Scientist: The target is a Pseudomonas transcriptional regulator of the AsnC family: MRKLERRGVIRGYGAIIDQHKVAPGVSLLVLAALSNQSGRAAQKAFEATLHNCPEVHECQLISGHFDYSLRLHCRDMEHYRLLSERWMNDDTLHIDKLVAHPVLAEVKTMAR

The starting antibody Fv, numbered sequentially along each chain, is: VH: QITLKESGPTLVKPTQTLTLTCTVSGFSLTSYIVHWIRQPPGKALEWLGVIYVKGRTNYNAAFMSRLTITKDNSKNQVVLTMNNMDPVDTATYYCARLLHSLWALDYWGQGTLVTVSS VL: DIQMTQSPSSLSASVGDRVTITCKASQDIYYFLAWYQQKPGKAPKLLIYDGTKRYTGVPDRFSGSGYGTDFTFTISSLQPEDIATYFCQQYLNSPWTFGQGTKLEIK

Co-folded model of the target and the binder:
């Protein structure tokens, strides 16, 4: 196991968790677009902020009209509203648009 | 080395306007958000307001009628102006920077004591 | 405004003791809480952010816990240089508000 970790083949370990039994709340799919004039420095600042944000469980750089797809878990919608307001107020993140879709049901998911 | 330093008058008479300048070094005001906080002697810290990198401000509602925060990025200065000073405004005034990735005030100035008396 | 109430207001402990300070918010602030150390005549220094995370360079003996309204700050083994006033701060809503502080002394 230690040889595979040093070579980067094994990047970590995780548990399969029922989110509703451990942390009641709301899951959201959030799409973020940064301003077109932001550049890679703004992308790095945005990504660093997300790495430090415990509500953010997944973040992918995507193609199309949005730059990032996020999976969030918040205690309630007010929690999300306040968090997103902080992100939008922080003009060092260069967020142009933030669109949230509360997850109504997990129709099919993979074990983690 | 990251520093912030508050400067201005240490004695102000009631009804006068206070102007304090926060001079920063080791970082750019185009990249970091700055807050103003004060601490009355023997009392809790009080948040006054914030200026964002593009110049938008947000003030504590208790002070917003007499408080202005401005900045000059080229001079590395953030300026606090507070009108109609009263003896209850006697406090040590601090400027501090926000580290946005942590949402915490990681560097504070040494503070300047401003006394308001007749 | 969100009120932050600290307990106790002062505390005496011996070197090596475990010290616990609590902070209660008047409403749910999730994890948006920081702990600061302030020595007399000095500016505050950040110790803990987001309720539980140590700031860079902060010794392991300092820790934070809690979520929602009830938060705890712990020094696992008190050192002589830890004499200071400690206070919490919420940064969920404007205005940002601070606890009254806990003055820590060595016996």
């Amino acid at each position: 196991m230690r040889k595979l970790e040093r070579r980067g083949v094994i990047r970590g370990y995780g548990a399969i968790i029922d989110q509703h039994k451990v942390a009641p709340g709301v899951s959201l799919l959030v799409l973020a677009a940064l301003s077109n004039q932001s550049g890679r420095a703004a992308q790095k600042a945005f990504e660093a902020t997300l790495h430090n944000c415990p509500e953010v469980h997944e973040c992918q750089l995507i193609s199309g009209h949005f730059d990032y797809s996020l999976r969030l878990h918040c205690r309630d919608m007010e929690h999300y509203r306040l968090l997103s307001e902080r992100w939008m107020n922080d003009d060092t993140l260069h967020i142009d648009k933030l669109v949230a879709h509360p997850v109504l049901a997990e129709v099919k998911t993979m074990a983690r | 080395q990251i520093t912030l330093k508050e400067s201005g008058p240490t004695l102000v008479k009631p009804t006068q306007t206070l102007t304090l300048t926060c001079t920063v070094s080791g970082f750019s005001l185009t990249s970091y958000i700055v807050h103003w906080i004060r601490q009355p002697p023997g009392k809790a810290l009080e948040w006054l307001g914030v200026i964002y990198v593009k110049g938008r401000t947000n003030y504590n509602a208790a002070f917003m009628s007499r408080l202005t925060i401005t900045k000059d990025n080229s001079k590395n200065q953030v300026v606090l102006t507070m009108n109609n000073m009263d003896p209850v405004d006697t406090a040590t005034y601090y400027c501090a920077r926000l580290l946005h990735s942590l949402w915490a005030l990681d560097y504070w100035g040494q503070g300047t004591l401003v006394t308001v008396s007749s | 405004d969100i009120q932050m109430t600290q307990s106790p207001s002062s505390l005496s402990a011996s070197v090596g003791d475990r010290v616990t300070i609590t902070c209660k918010a008047s409403q749910d602030i999730y994890y948006f809480l920081a702990w600061y150390q302030q020595k007399p005549g000095k500016a505050p220094k950040l110790l803990i952010y987001d309720g539980t995370k140590r700031y860079t360079g902060v010794p392991d003996r300092f820790s934070g816990s809690g979520y929602g309204t009830d938060f705890t700050f712990t020094i696992s083994s008190l050192q002589p240089e830890d004499i200071a006033t400690y206070f919490c701060q919420q940064y969920l809503n404007s205005p940002w508000t601070f606890g009254q502080g806990t003055k820590l002394e060595i016996k």

Colleague: All structures and binding effects here are computed predictions, not measurements.

Scientist: VL Y31 lies against target P54 and E55 and hydrogen-bonds to E55. Would Y31N change binding?

Colleague: Yes, it is predicted to bind far more weakly. No reliable pose emerges, but asparagine is probably too short to replace the ring's packing and the hydroxyl's reach.

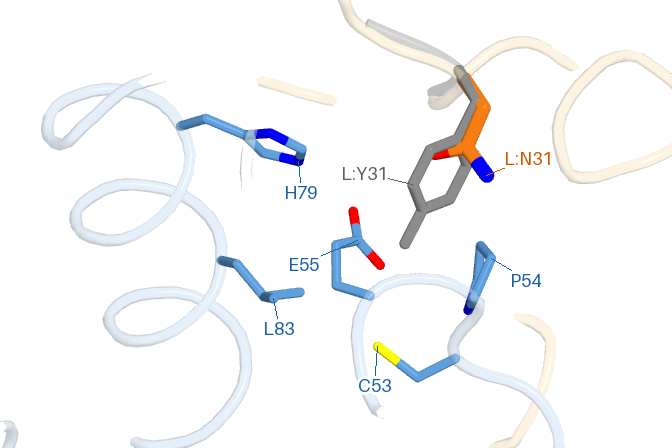
VL Y31N is laid onto the earlier pose near target P54 and E55, with the old side chain gray, the new one orange and the target residues blue. These views use one predicted model apiece and draw its polar contacts as dashes; only those that persist from model to model count as bonds in the text.

Scientist: VH I33 only grazes target D90 and D91. Is I33R harmful or helpful?

Colleague: Very harmful, the prediction suggests. Arginine might seem suited to two aspartates, but there is no trustworthy pose to show a salt bridge. It may simply not fit.

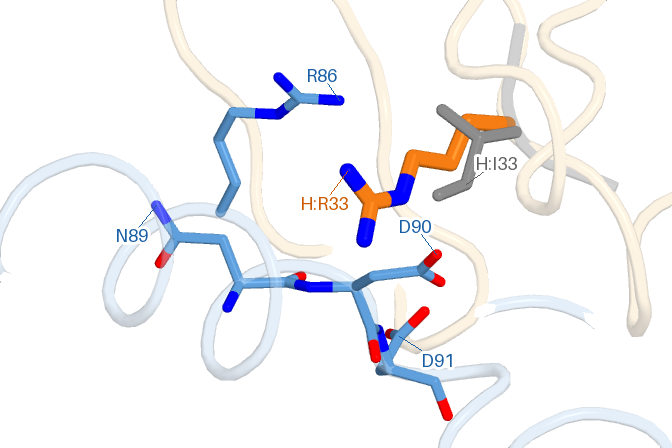
VH I33R is laid onto the earlier pose near target D90 and D91.

Scientist: This round combines VH I33G, VH S101I and VL F32Y. Besides I33's light contacts, S101 brushes target A48, T49 and N52, and F32 rests on target R86. Is it an improvement?

Colleague: No, a predicted step backward. The pose is uncertain, and no single replacement can be blamed.

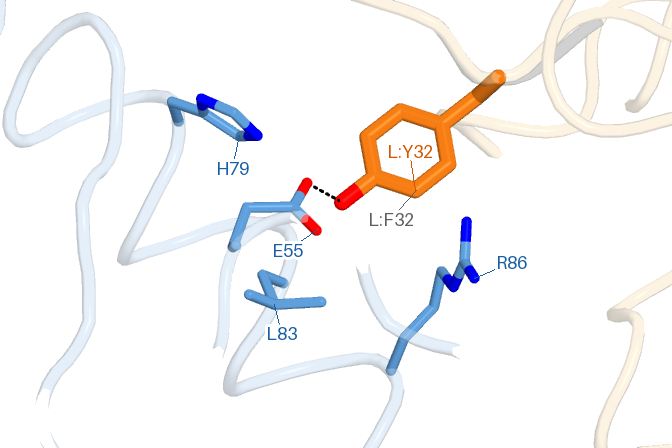
VL F32Y is shown with target E55, H79, L83 and R86.

Scientist: How do you rate VH I33V, Y52R and S101F together for affinity? Of the old residues, only Y52 packs firmly, against target N89.

Colleague: Strongly negative, as computed, with no dependable pose. Losing the ring at VH 52 or crowding VH 101 could each contribute. The start remains the working design.

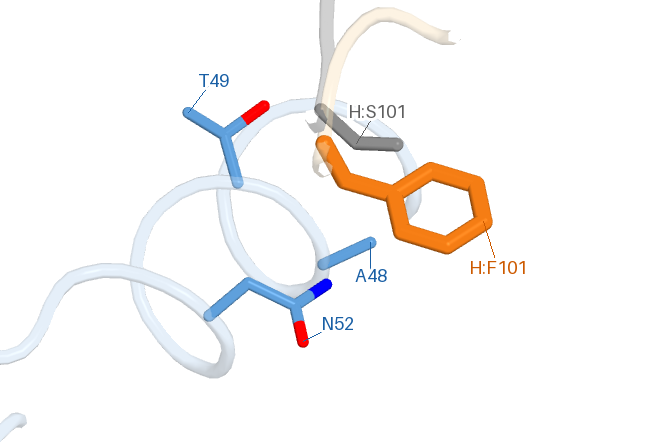
VH S101F is shown with target A48, T49 and N52.

Scientist: Summarise the effect of VH W103Y with VL L92A and N93K. W103 sits against target R86, while L92 packs against target L82 and N93 skims it.

Colleague: Greatly enhanced binding is predicted, and all three enter the working design. VH Y103 keeps the R86 contact and adds packing and a hydrogen bond with target D90. VL K93 forms a salt bridge with target E78 and leans on L82, which VL A92 now hardly reaches. VL Y30 also gains target L82, and VL F32 gains target H79. New polar pairings and less crowding may both help, but their shares cannot be separated.

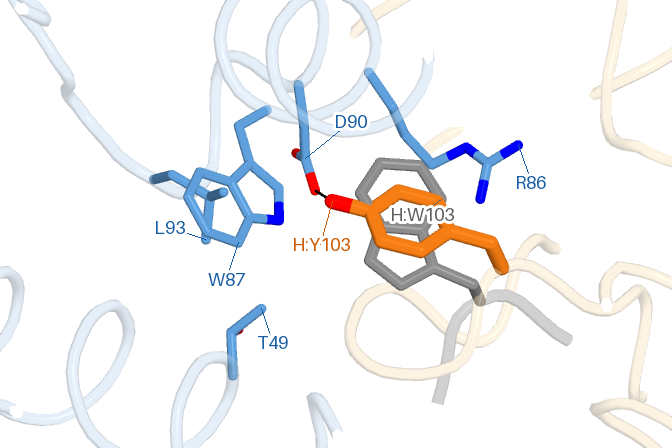
VH W103Y is shown with target T49, R86 and D90.

Scientist: Any benefit from VH S101T, VH Y103R and VL F32Y? On the target, S101 brushes T49 and N52, Y103 engages R86 and D90, and F32 meets H79 and R86.

Colleague: No predicted benefit or harm, so none is kept. VL Y32 adds hydrogen bonds to target E55 and H79. However, VH R103 loses D90 and puts a positive charge beside R86, while VL K93 loses its salt bridge. The gains and losses may cancel.

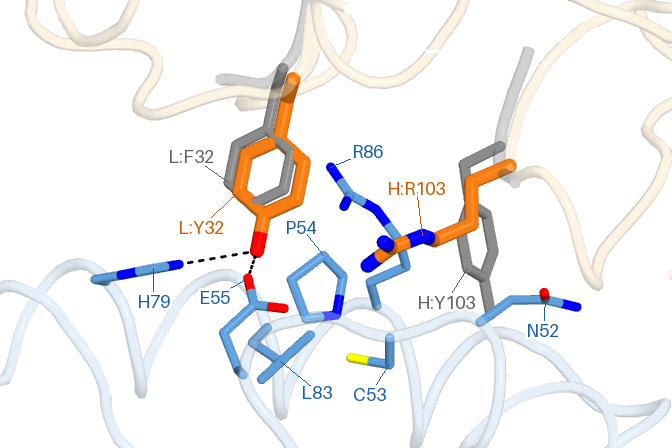
VH Y103R and VL F32Y are shown with target E55, H79 and R86.

Scientist: Would VH R56E, L102Y and Y103W bind any differently from the working design? R56 packs and hydrogen-bonds with target N89, L102 grazes target N52, and Y103 holds target R86 and D90.

Colleague: Yes, more weakly, as modelled. VH E56 has no stable contact, Y102 touches only lightly, and W103 lies on target E85 and R86. The pose shifts, bringing VH H100 to target D90 and T92 but costing VH V53 its backbone hydrogen bond to target D91. Glutamate may be unwelcome near that acidic loop, though it is not tested alone.

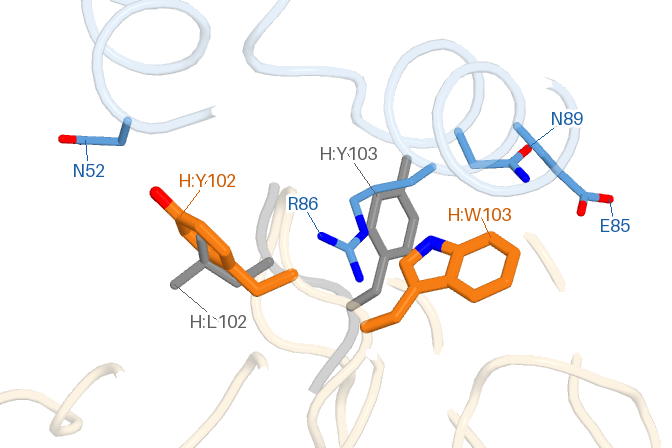
VH Y103W and L102Y are shown near target N52, E85 and R86, with the old binder laid onto the new pose.

Scientist: Are VH I33Y, VH Y103R and VL Y91E together harmful or helpful? I33 now packs against target D90 and T92, Y103 against target R86 and D90, and Y91 just reaches R86.

Colleague: Very harmful, by prediction. VH Y33 moves onto target N89, which VH Y52 loses, and VH V53 again loses its backbone bond. VH R103 sits beside the like-charged R86, which VL E91 scarcely touches. Since R103 also appears in a neutral variant, I suspect the disturbed loop contacts matter.

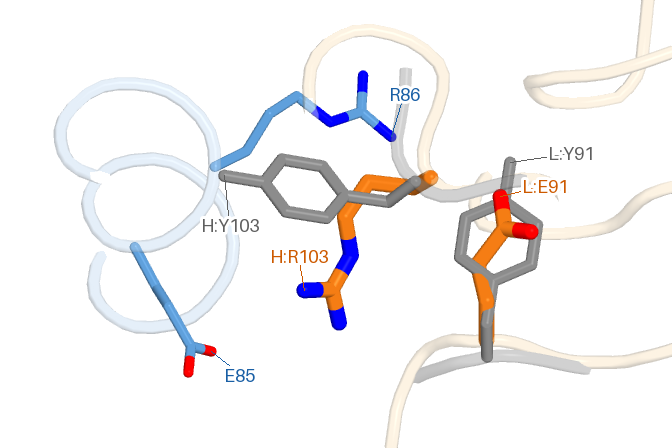
VH Y103R and VL Y91E are shown near target E85 and R86, with the old binder laid onto the new pose.

Scientist: VL Y30 contacts target R75, D76, H79 and L82, with a hydrogen bond to D76. Is Y30R an improvement?

Colleague: No, a large predicted step backward, without a credible pose. It probably sacrifices broad ring packing while bringing positive charge near target R75.

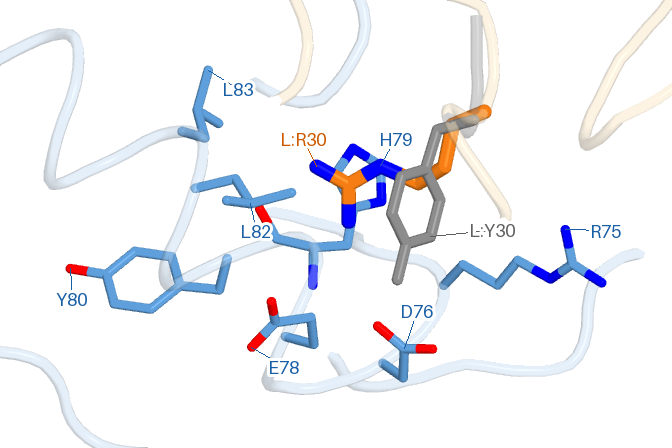
VL Y30R is laid onto the earlier pose near target R75, D76, H79 and L82.

Scientist: VL F32 rests against target H79 and R86. How do you rate F32W for affinity?

Colleague: Positive, as computed, and it joins the working design. W32 keeps both contacts and adds target L82 and L83. The larger ring likely covers more of this helix's hydrophobic face, and here the gain belongs to one replacement.

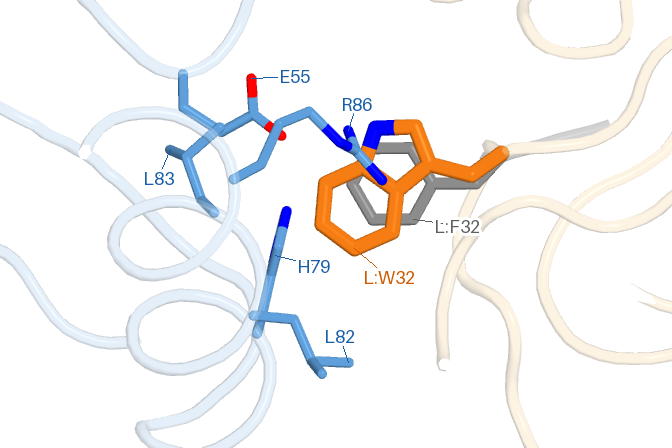
VL F32W is shown with target H79, L82, L83 and R86.

Scientist: What is the consequence of VL W32E, replacing the ring that spans those helix residues?

Colleague: Sharply reduced binding is expected. E32 makes a salt bridge with target R86, but gives up H79, L82 and L83 and sits near negatively charged target E55. VL Y30 loses some packing and VL K93 its salt bridge. One new charge pair apparently cannot repay the lost aromatic surface.

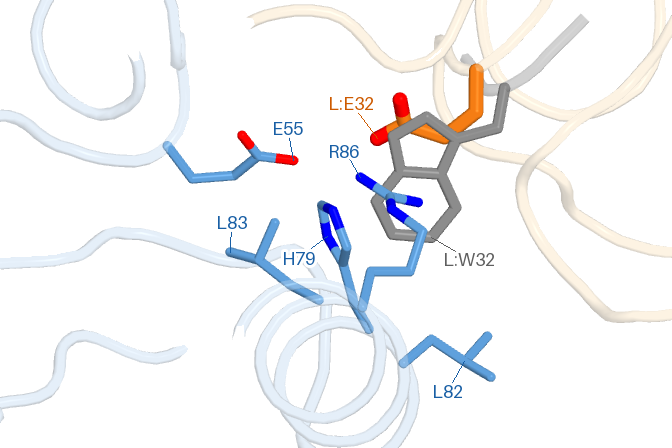
VL W32E is shown with target E55, H79, L82, L83 and R86.

Scientist: VH A104 has no lasting contact with the target. Any benefit from A104I?

Colleague: No benefit and no harm are predicted, so alanine stays. Isoleucine makes no stable contact either. VH Y103 loses target T49 and D90, perhaps offset by VH I33 reaching D90 and new hydrogen bonds from VH S101 and VL Y30.

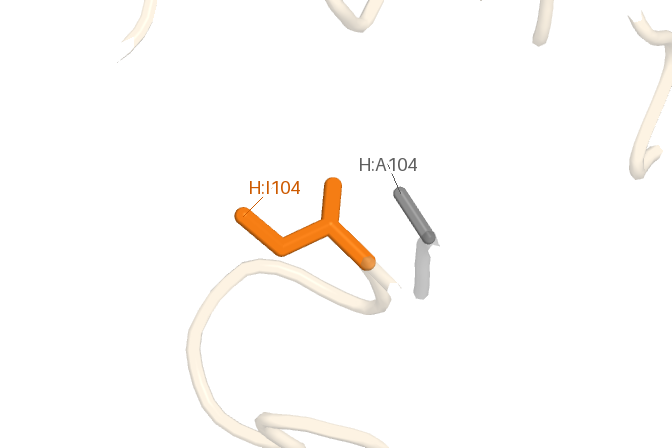
VH A104I is shown with no target residue close enough to draw.

Scientist: VL A92 lightly touches target L82 and R86. Would A92Q alter binding?

Colleague: Yes, it is predicted to weaken it. Glutamine packs against L82, but VL K93 loses its bridge to target E78, VL Y30 its packing on target D76, and VH Y52 its packing on target N89. The longer side chain may unsettle the surrounding fit.

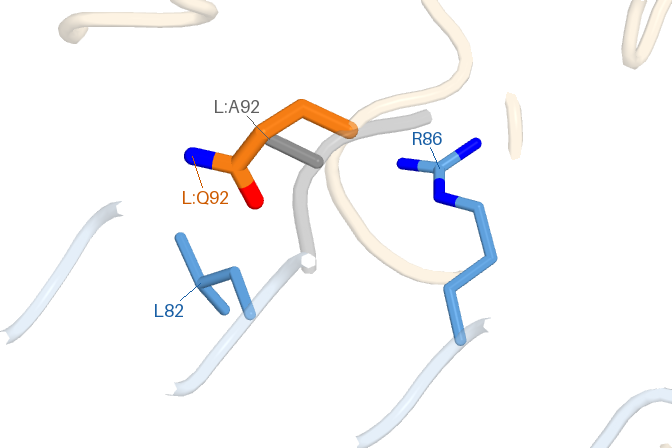
VL A92Q is shown with target L82 and R86.

Scientist: VH Y52 lies against target N89 and D91. Is Y52G harmful or helpful?

Colleague: Harmful, the prediction suggests. Glycine keeps only a faint touch on D91, so the missing ring packing is the likely cost.

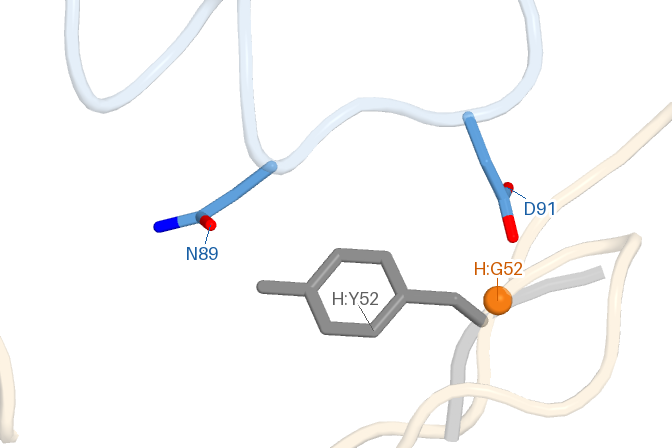
VH Y52G is shown with target N89 and D91.

Scientist: Do VH S31N, VH R56S and VL Y31F improve on the working design? S31 skims target T92, R56 packs against target N89 and bonds to its backbone, and Y31 covers target P54 and E55, bonding to E55.

Colleague: No, they are a predicted step backward. VH N31 still only skims T92, and VH S56 has no stable contact. VL F31 keeps the packing but lacks the hydroxyl for E55, and VH Y103 loses target T49 and D90. The lost hydrogen bonds plausibly matter, though none is isolated.

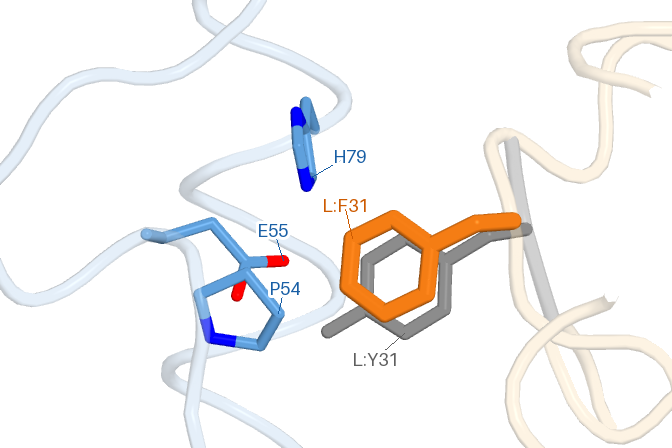
VL Y31F is shown with target P54, E55 and H79.

Scientist: Which design ranks best overall?

Colleague: The one carrying VH W103Y and VL F32W, L92A and N93K. It is predicted to bind far better than the start, with a confidently modelled interface: VH: QITLKESGPTLVKPTQTLTLTCTVSGFSLTSYIVHWIRQPPGKALEWLGVIYVKGRTNYNAAFMSRLTITKDNSKNQVVLTMNNMDPVDTATYYCARLLHSLYALDYWGQGTLVTVSS VL: DIQMTQSPSSLSASVGDRVTITCKASQDIYYWLAWYQQKPGKAPKLLIYDGTKRYTGVPDRFSGSGYGTDFTFTISSLQPEDIATYFCQQYAKSPWTFGQGTKLEIK

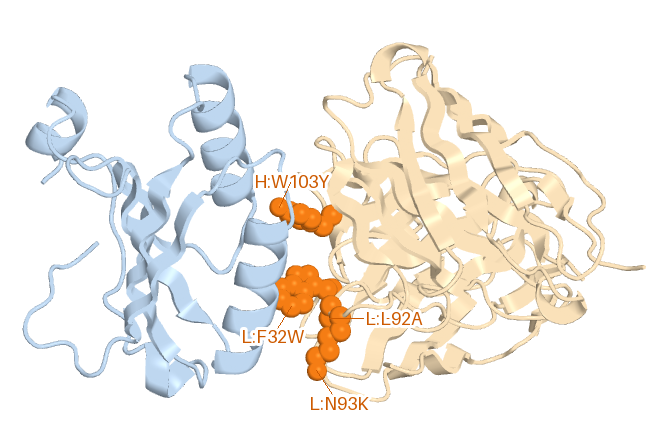
The whole final complex shows the target in pale blue and the binder in pale orange, with side chains that differ from the start as orange spheres.

Scientist: What does this target want from a binder?

Colleague: The predictions favor aromatic packing edged with polar bonds. In VL, that means tyrosine at 30 against target R75, D76, H79 and L82, tyrosine at 31 against target P54 and E55, and tryptophan at 32 across target H79, L82, L83 and R86. They also favor, as a group, a small VL 92, lysine at VL 93 facing target E78, and tyrosine at VH 103 beside target R86 and D90.

Along the target loop from N89 to T92, the favored design keeps VH I33, the Y52 ring, R56, and the backbone bonds of VH V53 and K54 to target D91. The predictions argue against shrinking the rings at VL 31 and VH 52, and against arginine at VL 30 or VH 33 and glutamate at VL 32, even with an opposite charge nearby.